# Antibody Fv design against a Caldisericum exile DUF3783 protein

The starting Fv covered a surface of helices, a strand and a loop on the DUF3783 domain-containing protein from Caldisericum exile. CDR-H3 lay against its hydrophobic side chains, while CDR-L1 met neighbouring threonines and glutamates.

Target: MAKKFLLLGNFTNEEIVKIMQKVKEVINIEDVIFATLTETVKEWKVKDWLKELEEEDAYFKKQKSNK

Starting Fv: VH: QVQLPESGPRLVKPSETLSLTCSVSGESIDDFNYAWTWIRQHPGKGLEWIGNIEYDGDTDYSPSLKTRLTISIDTSKNQFYLRLNSATAADTAVYYCARLLGVLGFAHWIFPYFDVWGQGTTVTVSS VL: DIVMTQSPLSLPVTPGEPASISCRSSQSVQYRPDYNLLDWYLQKPGQSPQLLIYLASDRLSGVPDRFSGSGSGTYFTLKISRVEAEDVGVYYCMQSLTSPRTFGQGTKVEIK

Structure prediction before any mutation:
């Protein structure tokens, strides 16, 4: 299943909440990986960031299903 | 201003079910931005996390209580609930409800801290 | 479970003097890339706990700037630059990296 990425830079938490609420109205939020630009990831290659996001999302979903 | 009053019986007999309600006021609990939590504090002791529930009903329970524990949510009443079966004296504590605030983590929404707490309600389990 | 160990457990202070509380976790509470999922709460006498510091070092709006948090990984410190009488109570650290969420045993701060 191909994941969609929404990469958010320099938004406040309040703005991110509103953005995610609007995205939920348009598409299935379970298909979307939301990530924020931090000082650490600014120095990564985009391909490395996206790979790490997919791996983390898969790990979290596996942990949730094992509950 | 958000408030989280806890309510329910103060005295529970051993083997019976401990049941509490948290009534959320000042905001809707039908909101992915928050998770809703039960925490308890035994007499003279520190804090123990019991579990939390999200607006969509997804739960996370303390492993030590999981077999006896149900947390549920009713968004139409703006309430969430604690049910702890087979109560014993070890369940005597002050019970708090608390709100977890969501933030965007690395690849998913996470709930790292409790930003609002109820006043607490004392439940005694005794014959 | 991640065990949180606070030191000291009892901290008598003189108003106007600094105070420091440490919190050690049995495992790293660092969540990538930049987060440390460690909070500090204060329970004043007769009250519910209240949040002071989240994500190791971020002060909640309205908390006086005499409170500061620092540390990473497994060792964290809460500092009060000049203790006031209203700062008495029990301070708890808490980790939220792994379930179950776990608190330290508490540090009782009181005026001597």
């Amino acid at each position: 299943m191909a994941k969609k990425f929404l990469l958010l830079g320099n938004f406040t938490n309040e703005e991110i909440v509103k953005i995610m609420q609007k995205v939920k109205e348009v598409i299935n939020i379970e298909d979307v990986i939301f990530a924020t630009l931090t000082e650490t990831v600014k120095e990564w290659k985009v391909k490395d960031w996206l790979k790490e996001l997919e791996e983390e999302d898969a790990y979290f979903k596996k942990q949730k299903s094992n509950k | 201003q958000v408030q989280l009053p806890e309510s329910g019986p103060r005295l529970v007999k051993p083997s019976e079910t401990l049941s509490l309600t948290c009534s959320v006021s000042g905001e809707s609990i039908d909101d992915f931005n928050y998770a809703w939590t039960w925490i308890r504090q035994h007499p003279g002791k520190g804090l123990e996390w019991i579990g939390n529930i999200e607006y969509d009903g997804d739960t996370d329970y303390s492993p030590s209580l999981k077999t006896r524990l149900t947390i549920s949510i009713d968004t139409s009443k703006n309430q969430f609930y604690l049910r702890l079966n087979s109560a014993t004296a070890a369940d005597t504590a002050v019970y708090y409800c608390a709100r977890l605030l969501g933030v965007l983590g690395f690849a998913h929404w996470i709930f790292p801290y409790f930003d609002v707490w109820g006043q607490g309600t004392t439940v005694t389990v005794s014959s | 479970d991640i065990v949180m160990t606070q030191s000291p457990l009892s901290l008598p202070v003189t108003p106007g003097e600094p105070a420091s509380i440490s919190c050690r976790s049995s495992q790293s509470v660092q969540y990538r890339p930049d987060y440390n999922l460690l909070d500090w709460y204060l329970q004043k006498p007769g009250q519910s706990p209240q949040l002071l510091i989240y994500l190791a070092s971020d002060r909640l709006s309205g908390v006086p700037d005499r409170f500061s948090g620092s540390g990473s990984g497994t060792y964290f410190t809460l500092k009060i630059s000049r203790v006031e009488a209203e700062d008495v109570g029990v301070y708890y650290c808490m980790q939220s990296l792994t379930s179950p969420r776990t608190f330290g045993q508490g540090t009782k701060v009181e005026i001597k």

All structures and outcomes here were computed, not measured. Numbering is sequential along each chain. Binder residues are marked VH or VL, and unmarked residues belong to the target. Each mutant was made from, and compared with, the best design so far, called the reference.

## 1. VH 55 and VL 34

The changes were Y to W at VH position 55, which grazed K24, and D to L at VL position 34, which hydrogen-bonded to T38 and T40. The prediction was a probable loss in affinity. Neither new residue could be placed reliably, although leucine's side chain cannot make the aspartate's hydrogen bonds.

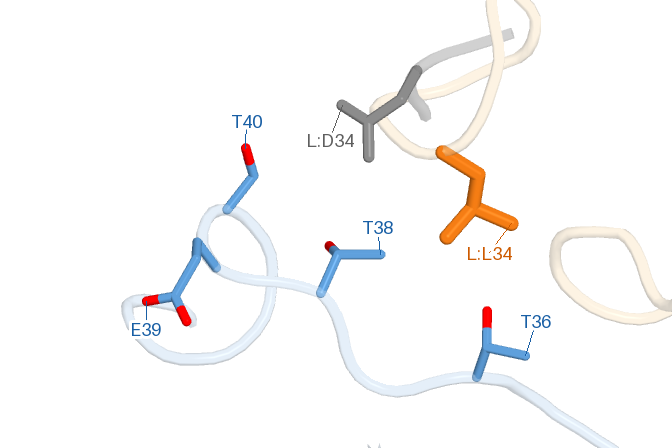
VL D to L at position 34, with the old side chain gray, the new one orange, and target T36, T38, E39 and T40 blue. Dashes in these pictures mark polar contacts in a single prediction; the text counts only contacts that most of the models share.

## 2. VH 55 and VL 34

This mutant took Y to K at VH position 55, beside K24, and D to F at VL position 34, the partner of T38 and T40. With these introduced, predicted binding declined. VL F34 rested against T38, and VH K55 made no lasting contact. The threonines may prefer a polar partner, but both mutants also lost the tyrosine.

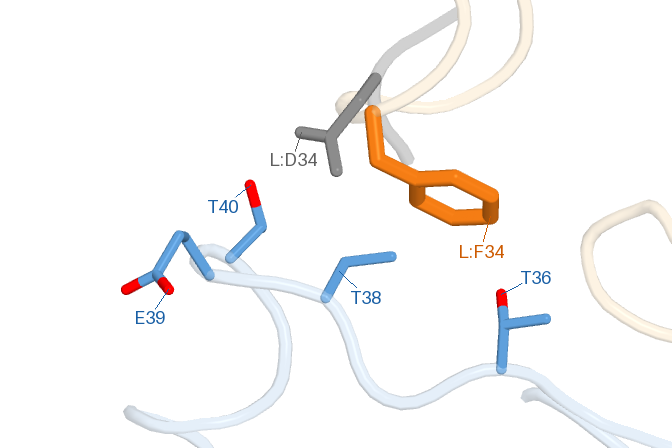
VL D to F at position 34, with target T36, T38, E39 and T40.

## 3. VH 104

The sole change was L to F at VH position 104, nestled against I16, F34, A35 and T36. Modelled recognition was poorer than in the reference. The structure was too uncertain to assign contacts, but a rigid ring may fit this patch less well than leucine.

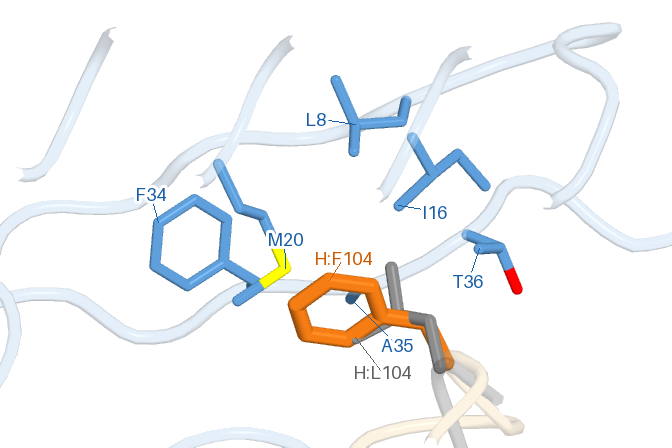
VH L to F at position 104, with target L8, I16, M20, F34, A35 and T36.

## 4. VH 105 and VH 107

VH took G to L at position 105, which had no stable contact, and A to G at position 107, which lay against L53 and E56. A gain in affinity was predicted, and this became the reference.

Both new residues touched the target only lightly. Between them, VH F106 gained hydrogen bonds with T36, one backbone to backbone, and packing against V41, while VL P33 loosened from T40. The pair probably let CDR-H3 settle against the target's strand, though neither change can be credited alone.

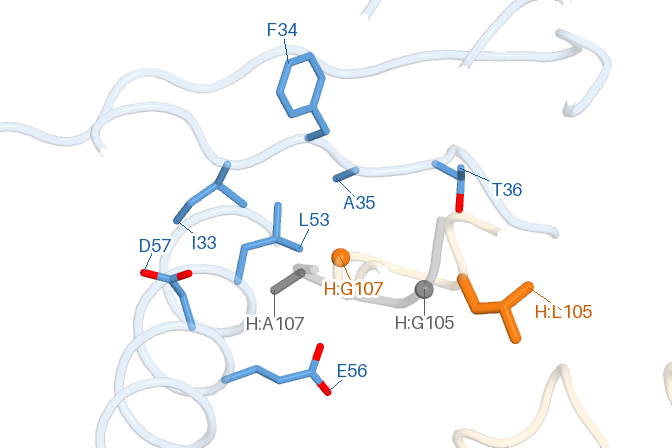
VH A to G at position 107 and G to L at position 105, with target I33, F34, A35, T36, L53, E56 and D57.

## 5. VH 33 and VH 114

VH took N to V at position 33, which leaned on V17, and F to M at position 114, which had no regular target partner. Predicted binding improved, and both were kept.

VH V33 contacted V17 and Q21, while VH M114 stayed off the target. VH D31 gained a hydrogen bond to Q21, VH F32 reached I29, and the K64 salt bridge passed from VH D58 to VH D56. Valine plausibly suited nonpolar V17 better than an amide, but its effect was not isolated.

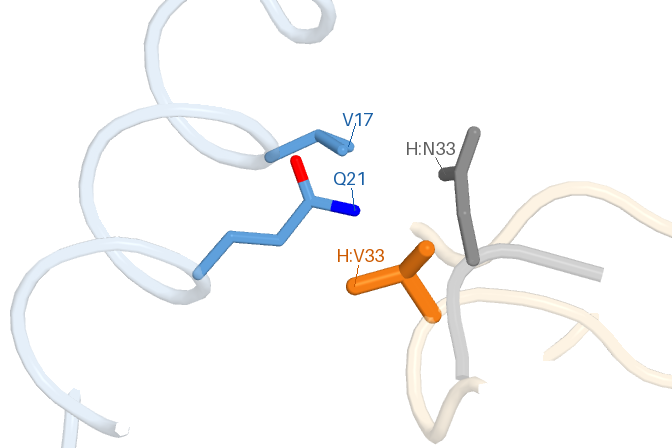
VH N to V at position 33, with target V17 and Q21.

## 6. VH 101 and VH 109

VH took L to V at position 101, which brushed N13 and V17, and W to L at position 109, which pressed on M20. Modelled recognition improved, making this the reference.

The smaller residues kept the same contacts. VH V33 reached M20 and VH D58 regained K64, although a few contacts went, including one hydrogen bond from VH F106 to T36. Reduced bulk may have let neighbouring loops fit more closely.

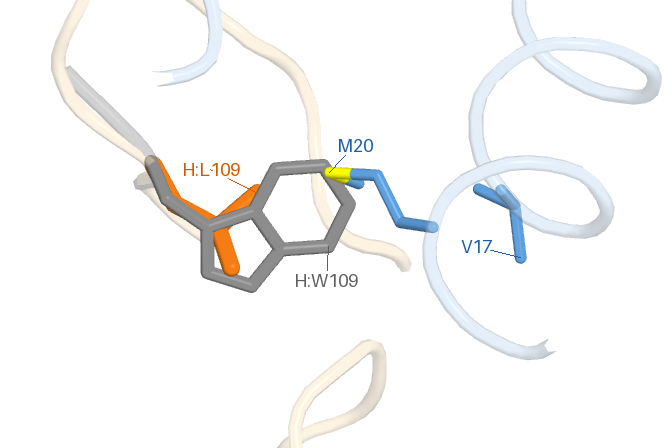
VH W to L at position 109, with target V17 and M20.

## 7. VH 27 and VH 56

VH took E to G at position 27, which skimmed Q21, and D to S at position 56, which formed a salt bridge with K64. Affinity was predicted to fall. Neither replacement held a contact, and VH D58 lost a salt bridge with K67. Weaker charge pairing with these lysines was the likely cost.

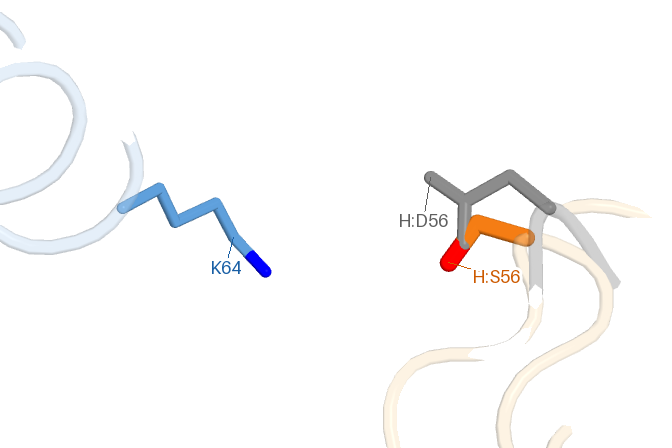
VH D to S at position 56, with target K64.

## 8. VH 103 and VL 33

The changes were V to I at VH position 103 and P to K at VL position 33, sites that lightly touched N13 and T40 respectively. Computed binding declined. VH I103 packed against N13, but VL K33 found no partner, and the bridge from VH D58 to K64 disappeared. Either change could have been responsible.

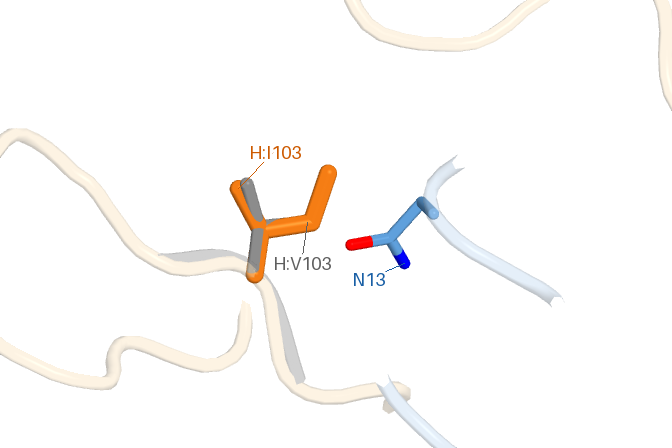
VH V to I at position 103, with target N13.

## 9. VH 103 and VL 101

V to I at VH position 103, beside N13, was now paired with R to K at VL position 101, which had no persistent contact. Predicted recognition was poorer than in the reference. VH I103 again met N13, and VH Y113 lost its hydrogen bond to that residue. Isoleucine may crowd this polar site, though it was never tested alone.

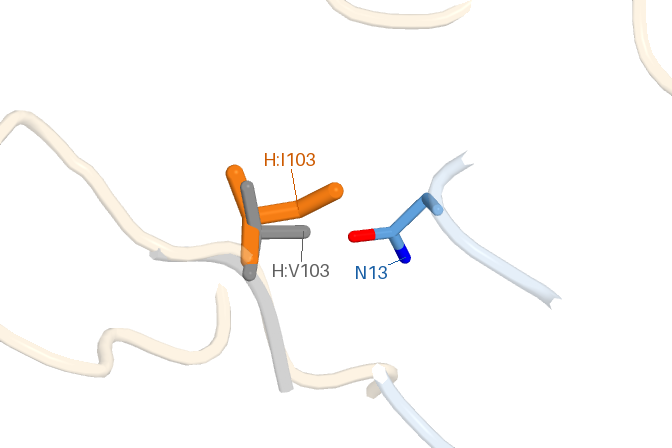
VH V to I at position 103, with target N13.

## 10. VH 110

The only change was I to S at VH position 110, which did not steadily touch the target. The prediction was a probable gain in affinity, and serine was carried forward.

VH S110 made no stable contact either. VL R32 gained packing against E52, while VH D58 lost its bridge to K64. These contacts do not clearly explain the gain; an indirect effect on loop shape is possible.

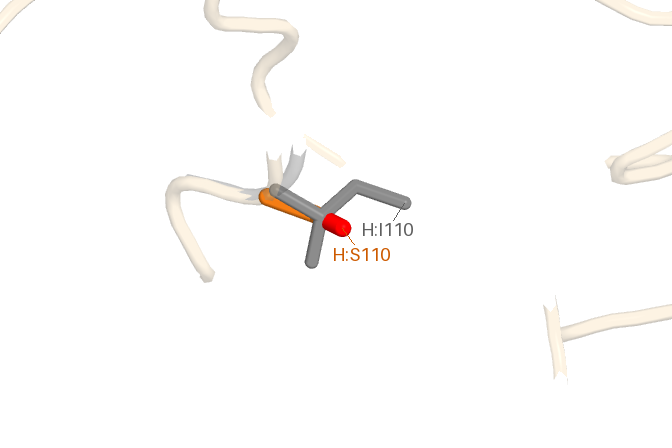
VH I to S at position 110, with no target residue near enough to draw.

## 11. VH 102 and VL 61

This mutant combined G to H at VH position 102, whose backbone hydrogen-bonded to N13, with S to H at VL position 61, which grazed E14. Predicted binding declined sharply. Both contacts survived, but VH F32 lost its packing with F34, as did VH L104 with M20. Replacing glycine may have distorted CDR-H3, although the VL change could also have contributed.

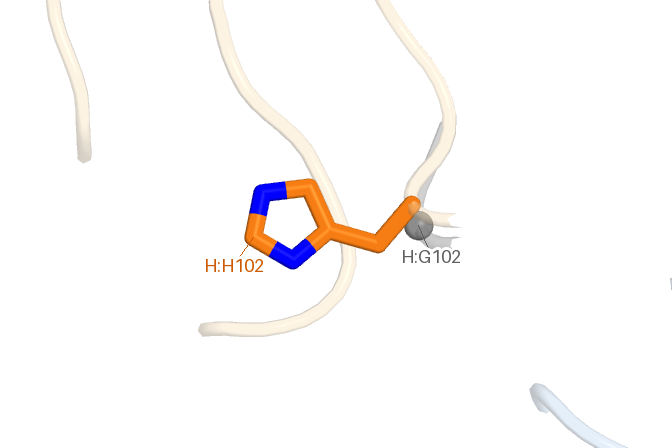
VH G to H at position 102, with no target residue near enough to draw.

## 12. VH 109 and VL 33

The changes were L to H at VH position 109, by now only brushing M20, and P to F at VL position 33, which skimmed T40. Modelled recognition about equalled that of the reference, which was retained. VH H109 packed against M20, and VL F33 against T40, V41 and W44. Lost packing of VH V33 on M20 and VL R32 on E52 may have offset this.

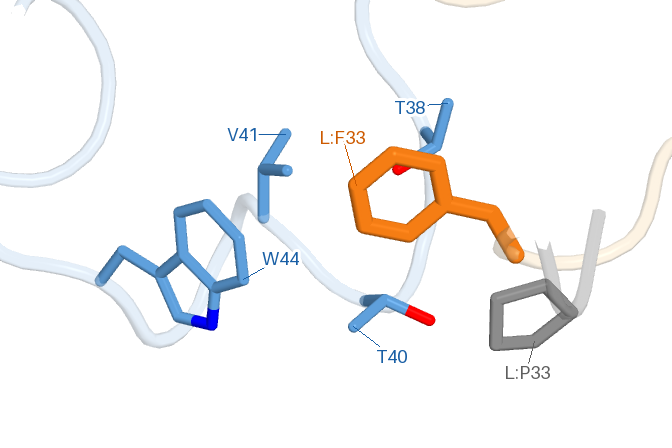
VL P to F at position 33, with target T38, T40, V41 and W44.

## 13. VH 106 and VL 61

F to I at VH position 106 came with S to Y at VL position 61, on the edge of E14. The phenylalanine had contacted V41, W44, W49, E52, L53 and E56. A loss in affinity was predicted.

VH I106 kept the backbone bond with T36 but packed only against T40, V41 and W49, and VL Y61 held no contact. VH G107 and VH H108 lost their backbone bonds to E56. The ring probably filled this site and positioned the adjoining loop better than isoleucine.

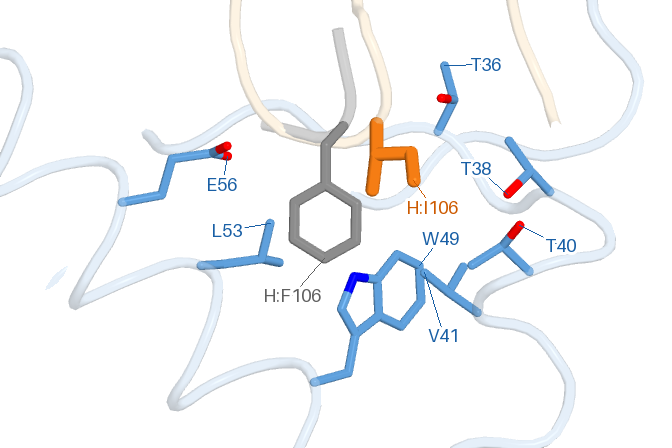
VH F to I at position 106, with target T36, T38, T40, V41, W49, L53 and E56.

## 14. VH 34 and VL 99

The changes were Y to F at VH position 34, which lightly touched V17 and Q21, and S to T at VL position 99, which lacked a target partner. Predicted binding held steady, and neither was kept. Contacts were unchanged, suggesting that the tyrosine hydroxyl mattered little.

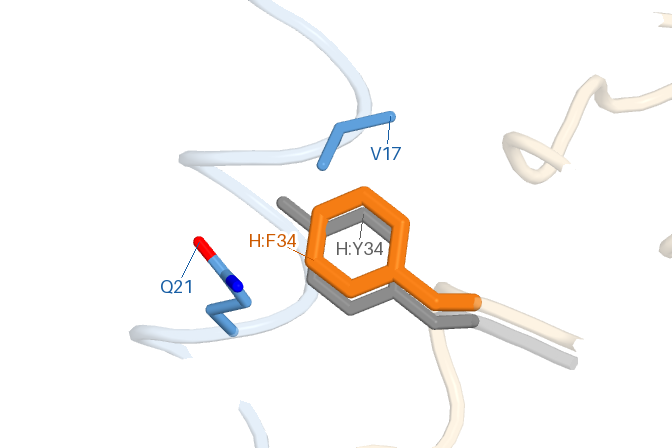
VH Y to F at position 34, with target V17 and Q21.

## 15. VH 59 and VH 109

VH took T to G at position 59, whose backbone hydrogen-bonded to K67, and L to Y at position 109, beside M20. Modelled recognition was poorer than in the reference. VH G59 lost that bond. VH Y109 packed against M20, but VH V33 and VH L104 no longer did. The large ring may have displaced them, though its effect cannot be separated from the glycine's.

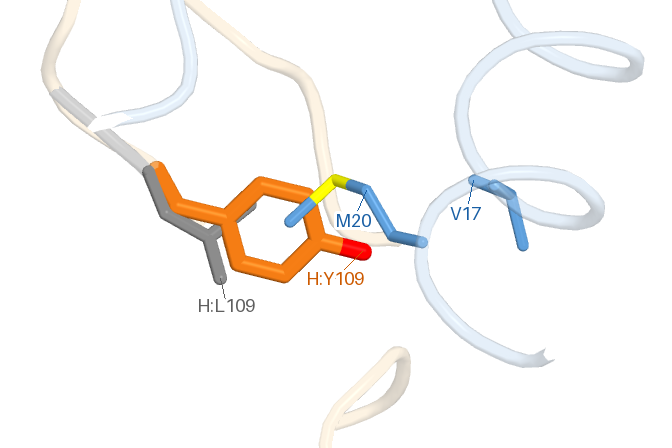
VH L to Y at position 109, with target V17 and M20.

## 16. VH 31 and VH 108

VH took D to H at position 31, which hydrogen-bonded to Q21, and H to K at position 108, which lay against E56 and F60. No real difference in affinity was predicted, so the reference stood. VH H31 packed against Q21, and VH K108 retained F60 and a backbone bond to E56. New hydrogen bonds from VH F32 to Q21 and VH Y55 to K24 may have balanced the lost contacts.

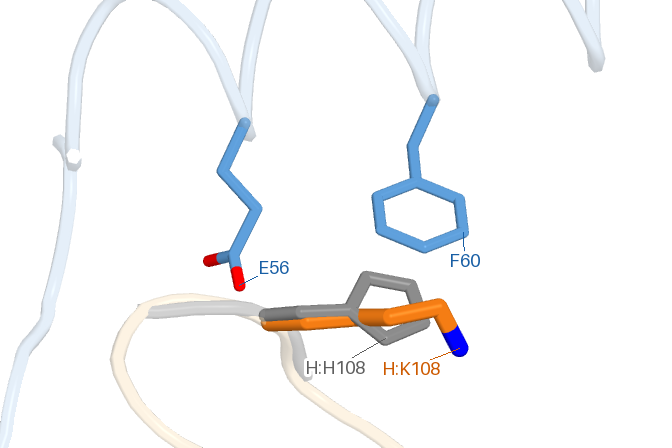
VH H to K at position 108, with target E56 and F60.

## The resulting design

Mutant 10 was best overall, with far better predicted binding than the start. It carried the changes from mutants 4, 5, 6 and 10, giving VH residues V33, V101, L105, G107, L109, S110 and M114.

Final Fv: VH: QVQLPESGPRLVKPSETLSLTCSVSGESIDDFVYAWTWIRQHPGKGLEWIGNIEYDGDTDYSPSLKTRLTISIDTSKNQFYLRLNSATAADTAVYYCARLVGVLLFGHLSFPYMDVWGQGTTVTVSS VL: DIVMTQSPLSLPVTPGEPASISCRSSQSVQYRPDYNLLDWYLQKPGQSPQLLIYLASDRLSGVPDRFSGSGSGTYFTLKISRVEAEDVGVYYCMQSLTSPRTFGQGTKVEIK

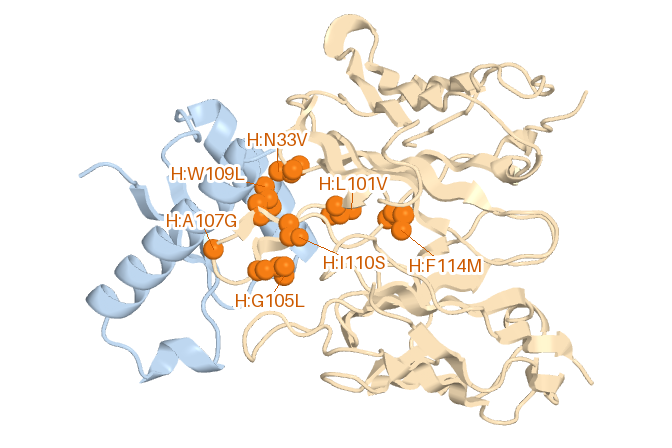
The final complex, with the target pale blue, the binder pale orange and side chains differing from the start as orange spheres.

## What this target wants

The predictions favored a hydrophobic centre: leucine at VH 104 against I16, M20 and the strand, and phenylalanine at VH 106 among V41, W44, W49 and L53. VH F32 and a small nonpolar residue at VH 33 extended this packing around M20. Glycines at VH 102 and VH 107 supplied backbone bonds to N13 and E56, and serine was preferred to isoleucine at VH 110.

Around that centre, they favored aspartates at VH 56 and VH 58 facing K64 and K67, arginine at VL 32 facing E52 and E56, and a hydrogen-bonding aspartate at VL 34 beside T40.

They argued against phenylalanine at VH 104. Less certainly, because the changes came in pairs, they also disfavored added bulk at VH 102 or VH 103, tryptophan or tyrosine at VH 109, hydrophobic residues at VL 34, and loss of the VH 106 ring or the VH 56 charge.